# Designing a minibinder against an Opitutaceae Cache domain protein

A phenylalanine on a β-strand is the landmark of this site on a Cache domain protein from Opitutaceae-family bacteria, or more exactly on an extended loop that pairs like a strand with its partner. Hydrophobic residues flank it, charged ones lie just beyond them, and nearby helices offer further surface.

Target sequence: MKSFSRLLPLCTLLTLPLAAAELPARVPELAQGEISALAADPVIVSAVTAQNDRGATLADVTAADKVWLATPGTADFMKLVIDSPAGEHLRTWRKSRPYVSEIIVMDRLGANVAITEKTSDYWQGDEPKFSASFKDAGLVFIDRMKFDDSTQTYSVQVSVPVRDPAGTLIGVLCCGLDLEHL

Starting minibinder, 67 residues: QDRYLVVPLRPGQPLTDDERRAARRAVRAATGDDDADDAELDEYIREIIRRAAEEGRPAYLYVPYDR

Predicted starting complex, target first:
């Protein structure tokens, strides 16, 4: 027996999950479009694959994170992920996209592979920007809007999966979007 | 304050298994229909896709993320 309640009005169903009505429609469009295309770019996929293949353990990543957290400024070991060919690729891609404030590419452990500028942490594995896309569903993730004190603007972080050509989930790409420039 | 997973609901483009599981979770929560099986949940999802296409608008199912 199917009750009429199972066929509740479509607008009611769509509006209940869409409490993010204040989120610009361009955000999910960018996430599914050009941001996902960047995550599939061979430069990015190759960099993530190469880092995964190095065989670091979570203990290795956690130790590197402690060093990262304890190190002021931009040290030489941080430049390996900022000034890498993949990092330069991200900055080149961003040049025509003023709404993109930062990009963070992460491996299967949640460690930085390539970043547009220094992040607070080397390891992102306990944060939703990694775990929501990688561990929980392998989907696009949209975080809540936040005020960014450094830019004096509202931003939203969007995470997309990084997949190899076989479709295997190998990492996550997170993009900060500046809502004033959308 | 809301965090979301996003499932694209585009006509003629099948959902991945991960997308389908997330969409089913969202529909079950929104309708409160704890008795619906996967086929019934998929019927709700197809109806959402059809209505968005009829209204000429892009459709994304925002799946609440509470972790």
């Amino acid at each position: 027996m199917k009750s009429f309640s199972r066929l509740l009005p479509l607008c009611t169903l769509l509006t209940l999950p869409l409490a993010a009505a204040e989120l610009p429609a361009r955000v999910p469009e960018l996430a599914q479009g050009e941001i996902s295309a960047l995550a599939a770019d061979p430069v990015i996929v190759s960099a993530v694959t190469a880092q995964n293949d190095r065989g670091a353990t979570l203990a290795d990543v956690t130790a590197a994170d402690k060093v990262w957290l304890a190190t002021p400024g931009t040290a030489d070991f941080m430049k390996l992920v900022i000034d890498s060919p993949a990092g330069e690729h991200l900055r080149t891609w961003r040049k025509s996209r003023p709404y993109v404030s930062e990009i963070i590419v992460m491996d299967r452990l949640g460690a930085n592979v390539a970043i547009t500028e220094k992040t607070s942490d080397y390891w992102q594995g306990d944060e939703p920007k990694f775990s929501a896309s990688f561990k929980d569903a392998g989907l696009v993730f949209i975080d809540r809007m936040k005020f960014d004190d450094s830019t004096q603007t509202y931003s939203v972080q969007v995470s997309v999966p990084v997949r190899d050509p076989a479709g295997t989930l190998i990492g996550v790409l997170c993009c900060g979007l500046d809502l004033e420039h959308l | 304050q809301d965090r979301y997973l996003v499932v694209p609901l585009r006509p003629g483009q099948p959902l991945t298994d991960d997308e389908r599981r997330a969409a089913r979770r969202a529909v079950r929560a929104a309708t409160g229909d704890d008795d619906a099986d996967d086929a019934e949940l998929d019927e709700y999802i197809r109806e959402i896709i059809r209505r968005a296409a009829e209204e000429g608008r892009p459709a994304y199912l925002y799946v609440p993320y509470d972790r």

All structures and binding changes here are computed predictions, and none comes from an experiment.

At the start, the binder's first strand makes backbone hydrogen bonds from Tyr4 and Val6 to target Ile142 and Val140. Binder Arg3, Leu5 and Tyr65 surround the phenylalanine, Phe141, while the binder's second helix lies against leucines near the target's N-terminus. Each step modifies the template, meaning the best design so far, and is compared with it.

## 1. Ile48→Asn

Predicted affinity is lower with Ile48→Asn. In the binder's second helix, the isoleucine rests against target Leu13 and Leu14, whereas the asparagine only grazes Leu10. A polar amide probably makes a poor partner for these leucines, whose side chains offer it no hydrogen bonds. The template keeps isoleucine.

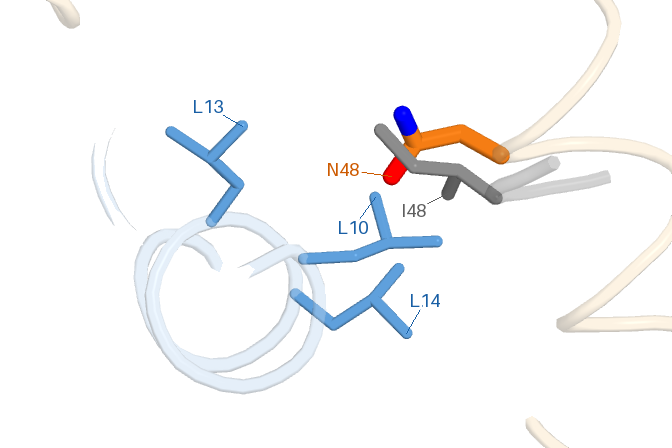
Ile48→Asn beside target Leu10, Leu13 and Leu14, with the old side chain in gray, the new one in orange and target residues in blue. In every panel, a dashed line is a polar contact in that particular model; the text counts only contacts that most of the models share.

## 2. Arg3→Phe and Tyr60→Ser

Together, Arg3→Phe and Tyr60→Ser bring a large predicted loss. Binder Arg3 had a salt bridge to target Asp143 and lay against Pro128, Phe141 and Arg144, while Tyr60, in the binder's second strand, covered target Pro28 and Glu29. The variant cannot be placed reliably, so its contacts are unknown. Losing the charge, the tyrosine ring or both could be responsible, and neither substitution is kept.

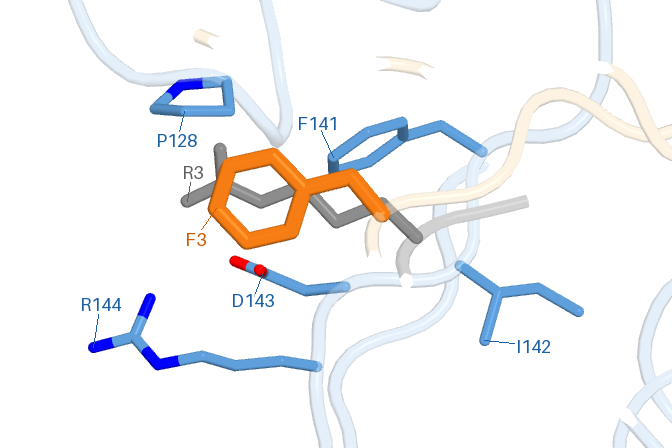
Arg3→Phe with target Pro128, Phe141, Asp143 and Arg144.

## 3. Glu43→Asn and Arg57→Lys

The modelled interaction is about the same after Glu43→Asn and Arg57→Lys. Position 43, in the second helix, has no lasting contact with either side chain, and loop residue 57 gives up only a faint touch on target Leu14. Both seem peripheral, and the template stays as it is.

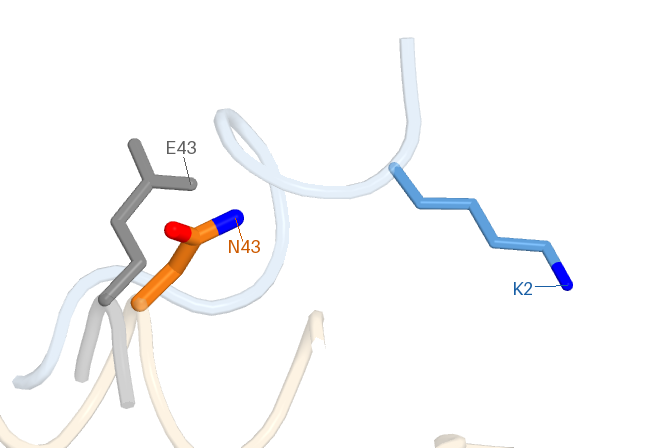
Glu43→Asn with target Lys2.

## 4. Gln1→Ala and Glu19→Pro

Combining Gln1→Ala with Glu19→Pro is predicted to impair binding severely. Binder Gln1 lay against target Arg144 and Glu19 against target Leu139, and neither replacement holds a contact. Binder Asp2 gains a salt bridge to Arg144, but contacts with target Lys2, Leu13 and Gln32 drop out. Proline lacks a backbone NH and may disturb the first helix, although the pair does not isolate that effect. Both are discarded.

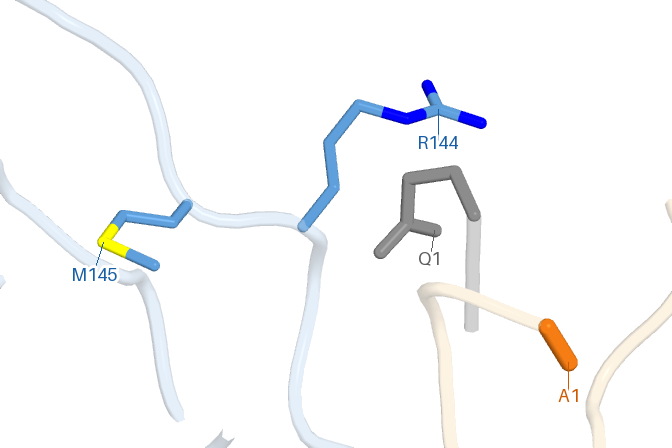
Gln1→Ala with target Arg144 and Met145.

## 5. Ile48→Val

Ile48→Val leaves predicted affinity essentially unchanged. The shorter side chain still meets target Leu14 but no longer reaches Leu13. Set beside the asparagine of step 1, this suggests that hydrophobic character matters more here than exact size. The template retains Ile48.

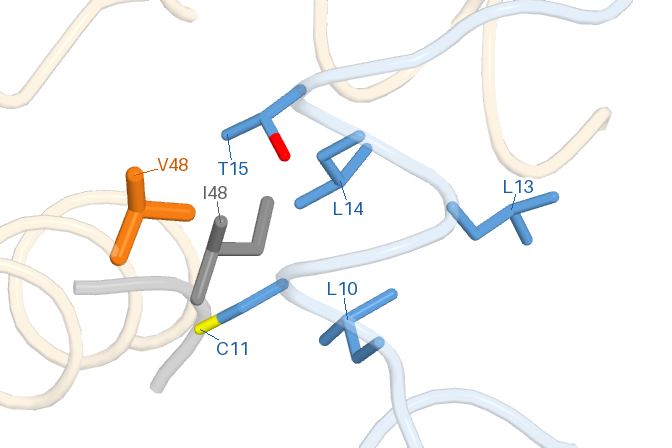
Ile48→Val among target Leu10, Leu13 and Leu14.

## 6. Arg57→Ile and Tyr60→Phe

There is no clear predicted gain or loss from Arg57→Ile with Tyr60→Phe. Binder residue 57 trades a glancing contact with target Leu14 for one with Leu18. Phe60 keeps the ring against target Pro28 and Glu29 and adds Gln32, so the hydroxyl looks dispensable here. Elsewhere, binder Asp33 loses its salt bridge to target Arg6. Neither substitution is carried forward.

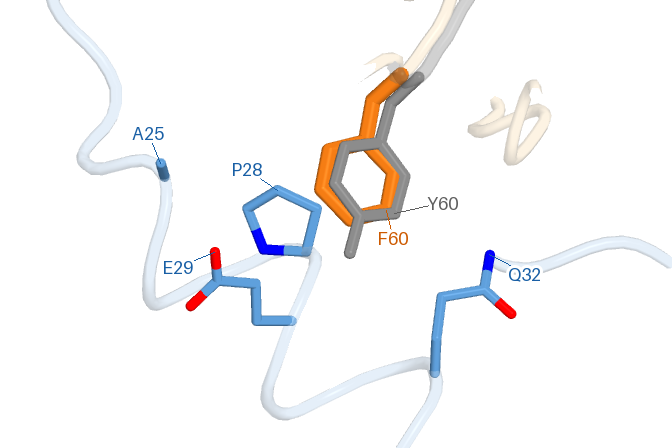
Tyr60→Phe with target Pro28, Glu29 and Gln32.

## 7. Tyr4→Phe and Glu19→Ile

With Tyr4→Phe and Glu19→Ile, the modelled interaction gets weaker. Phe4 preserves the backbone bond to target Ile142 and touches Ala19 as well as Ala20, but the new isoleucine loses glutamate's contact with target Leu139. The whole binder also shifts. Position 19 has now changed in two unfavorable pairs, which casts suspicion on it without proving it the cause. The template is unchanged.

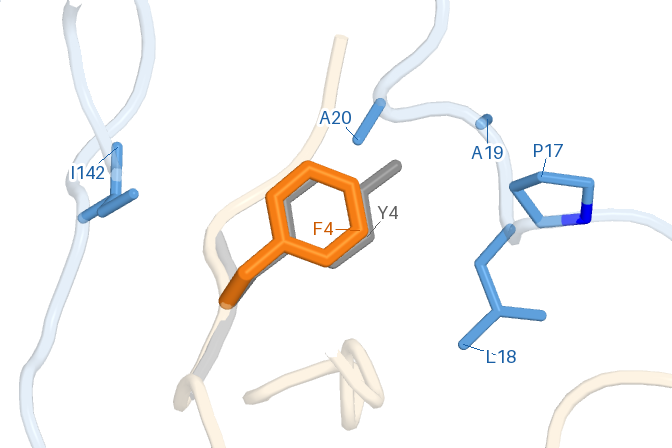
Tyr4→Phe with target Ala19, Ala20 and Ile142.

## 8. Asp2→Glu and Pro58→Asn

Asp2→Glu and Pro58→Asn make little difference to predicted binding. Both lie in binder loops. Either acid at position 2 only brushes the target around Asp143 and Arg144, and position 58 has no stable contact before or after. These loosely engaged positions apparently tolerate the changes, which are not kept.

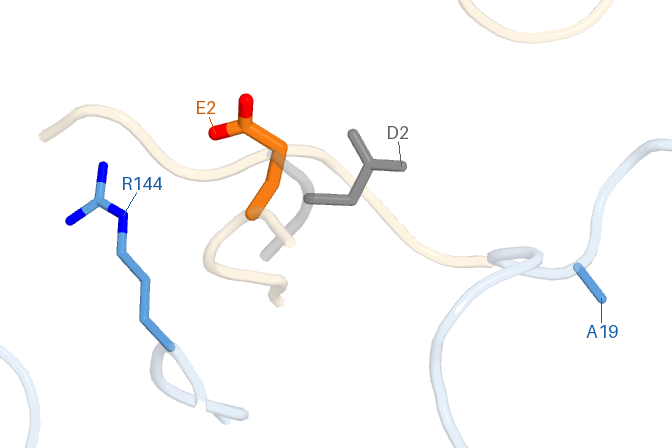
Asp2→Glu with target Ala19 and Arg144.

## 9. Tyr44→Pro and Arg51→Val

Predicted affinity holds roughly level with Tyr44→Pro and Arg51→Val, both in the second helix. Tyr44 had hydrogen-bonded to the backbone of target Arg6 and leaned on Leu7, whereas proline meets Leu13. Arg51 had rested on target Leu10, and valine just skims Leu14. Proline within a helix is usually costly, and the contacts do not explain why it is tolerated here. The template stands.

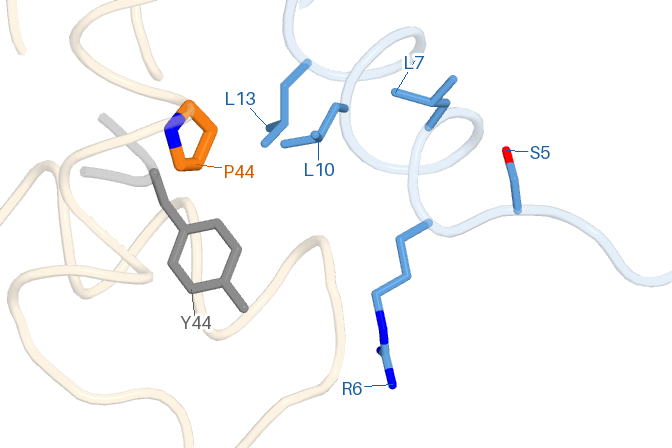
Tyr44→Pro with target Arg6, Leu7, Leu10 and Leu13.

## 10. Tyr4→Arg

On its own, Tyr4→Arg has no appreciable effect on modelled binding. Packing against target Ala20 disappears, but the backbone hydrogen bond to Ile142 survives. This strand position probably contributes mainly through its main chain, which also makes Glu19→Ile the likelier cause in step 7. Tyrosine stays.

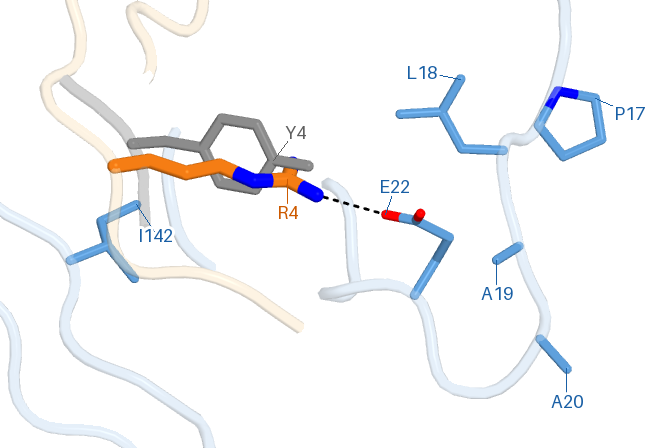
Tyr4→Arg with target Ala19, Ala20, Glu22 and Ile142.

## 11. Gln1→Ser and Pro8→Ala

Gln1→Ser together with Pro8→Ala is predicted to improve binding. Ser1 leaves target Arg144 and only grazes Ala19, while binder Asp2 gains a salt bridge to that arginine. Ala8 sits against target Gln32, as proline did.

The salt bridge may help, though it also appeared in the unfavorable step 4. Alternatively, alanine may relax the first strand. Neither substitution can be credited alone, and both enter the new template.

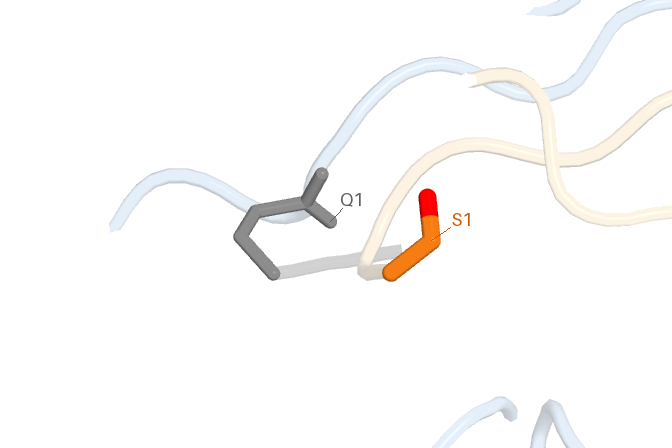
Gln1→Ser, with the old binder laid onto the new pose and no target residue near enough to draw.

## 12. Ala22→Phe and Tyr44→Val

After Ala22→Phe and Tyr44→Val, predicted affinity is much as before. In the first helix, Ala22 scarcely reached target Leu139, while phenylalanine covers Asp136, Ala137 and Leu139. Val44 meets target Leu13, replacing what is now only a light tyrosine contact with Leu7. Binder Arg25 loses a salt bridge to target Asp136, possibly offsetting the added packing. The pair is not adopted.

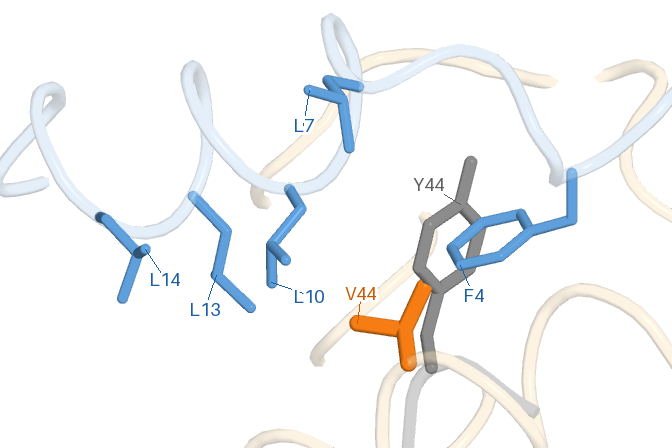
Tyr44→Val with target Leu7, Leu10, Leu13 and Leu14.

## 13. Leu5→Tyr

Leu5→Tyr brings a large predicted gain. From the first strand, leucine contacted target Asp136, Leu139 and Phe141. Tyrosine keeps Leu139 and Phe141, reaches Ala132 and Ala137, and hydrogen-bonds to the Ala132 backbone. The ring likely fills this largely nonpolar spot while delivering its hydroxyl to a polar partner.

Binder Val6 and Arg10 also gain hydrogen bonds to target Gln32, and binder Asp18 gains one to target Gly138, although Arg3 loses its salt bridge to target Asp143. This design becomes the template.

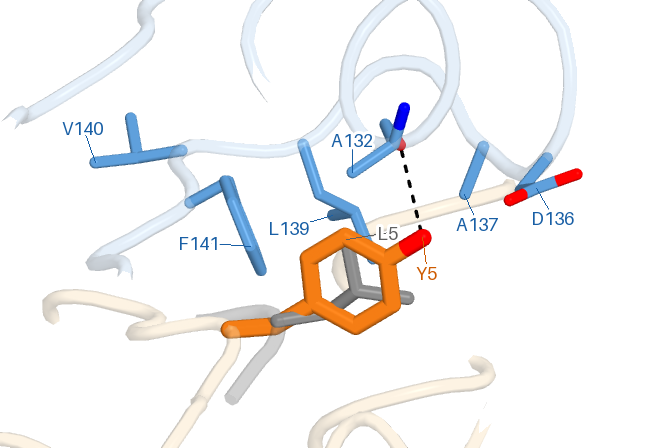
Leu5→Tyr with target Ala132, Asp136, Ala137, Leu139 and Phe141.

## 14. Tyr65→Phe

The modelled interaction gets much weaker with Tyr65→Phe. This loop residue still lies against target Ala132 and Phe141, but loses its hydrogen bond and packing with Asp136. The bonds from binder Arg10 and Asp18 to the target backbone vanish too. Since only a hydroxyl is removed, its link to Asp136 probably helps hold the wider interface in place. The template keeps Tyr65.

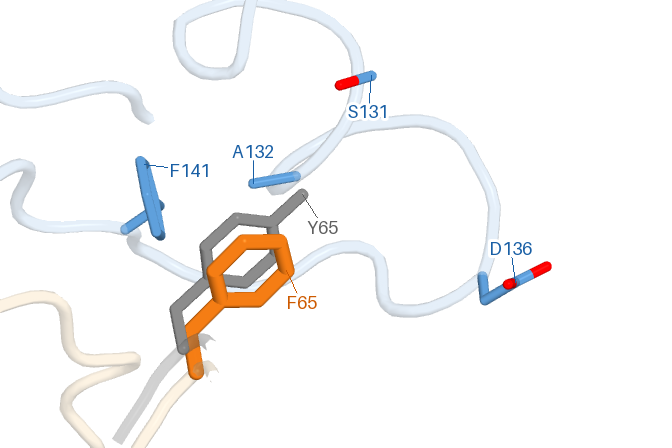
Tyr65→Phe with target Ser131, Ala132, Asp136 and Phe141.

## 15. Arg10→Val

Predicted binding hardly moves with Arg10→Val. The arginine, in a binder loop, hydrogen-bonded to the backbone of target Gln32, which valine merely brushes. That bond seems to be worth little, perhaps because water can readily replace it. The substitution is set aside.

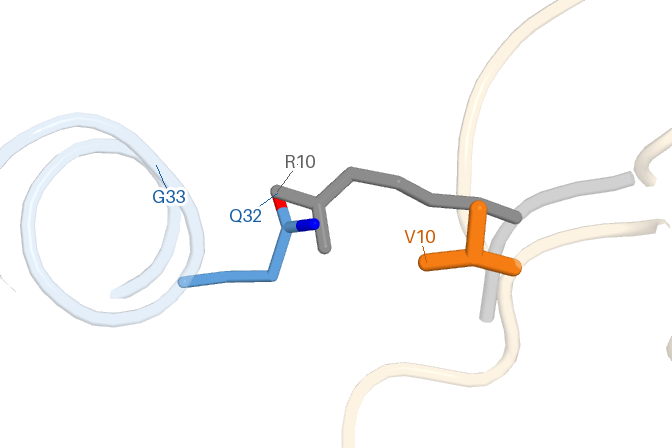
Arg10→Val with target Gln32 and Gly33.

## 16. Arg51→Phe

Arg51→Phe is about neutral for predicted affinity. Arginine lies against target Leu14 in this template, and phenylalanine meets Leu10 instead. Arginine's aliphatic stem can already pack with a leucine, so the ring may simply exchange one modest contact for another. Arg51 remains.

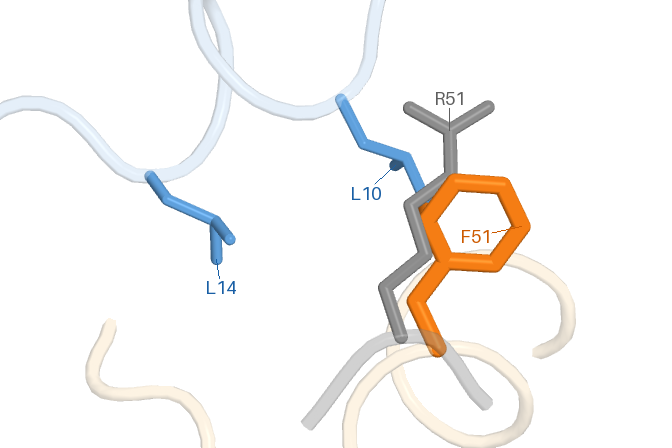
Arg51→Phe with target Leu10 and Leu14.

## The resulting design

The best design overall comes from step 13. It carries Gln1→Ser, Leu5→Tyr and Pro8→Ala, its predicted affinity is far higher than at the start, and its interface is modelled with confidence.

Final sequence: SDRYYVVALRPGQPLTDDERRAARRAVRAATGDDDADDAELDEYIREIIRRAAEEGRPAYLYVPYDR

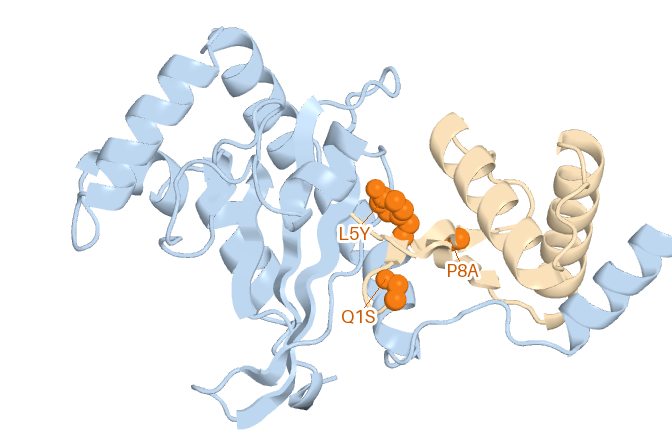
The whole final complex, with the target in pale blue, the binder in pale orange and the side chains that differ from the start as orange spheres.

## What this target wants from a binder

The predictions favor a binder strand paired with target Val140 and Ile142 through positions 6 and 4, with tyrosines at 5 and 65 against target Phe141. Each tyrosine combines ring packing with a hydrogen bond, Tyr5 to the backbone of target Ala132 and Tyr65 to target Asp136. These have the strongest support, since single substitutions produce large predicted changes at both.

Binder position 48 favors a hydrophobic side chain facing the target's leucines, with isoleucine and valine about equal. Ser1 and Ala8 are favored as a pair. Keeping Arg3, Glu19 and an aromatic ring at 60 looks prudent, though that evidence comes only from paired substitutions. The side chains at binder positions 4, 10, 44 and 51 appear more forgiving.

The predictions argue against asparagine at 48, against removing the hydroxyl at 65 and, less certainly, against proline or isoleucine at 19. Extra hydrophobic bulk at 22 or 51 brings no predicted gain in the variants tried. What the modelled site rewards most is an aromatic ring beside target Phe141 whose hydroxyl also finds a partner.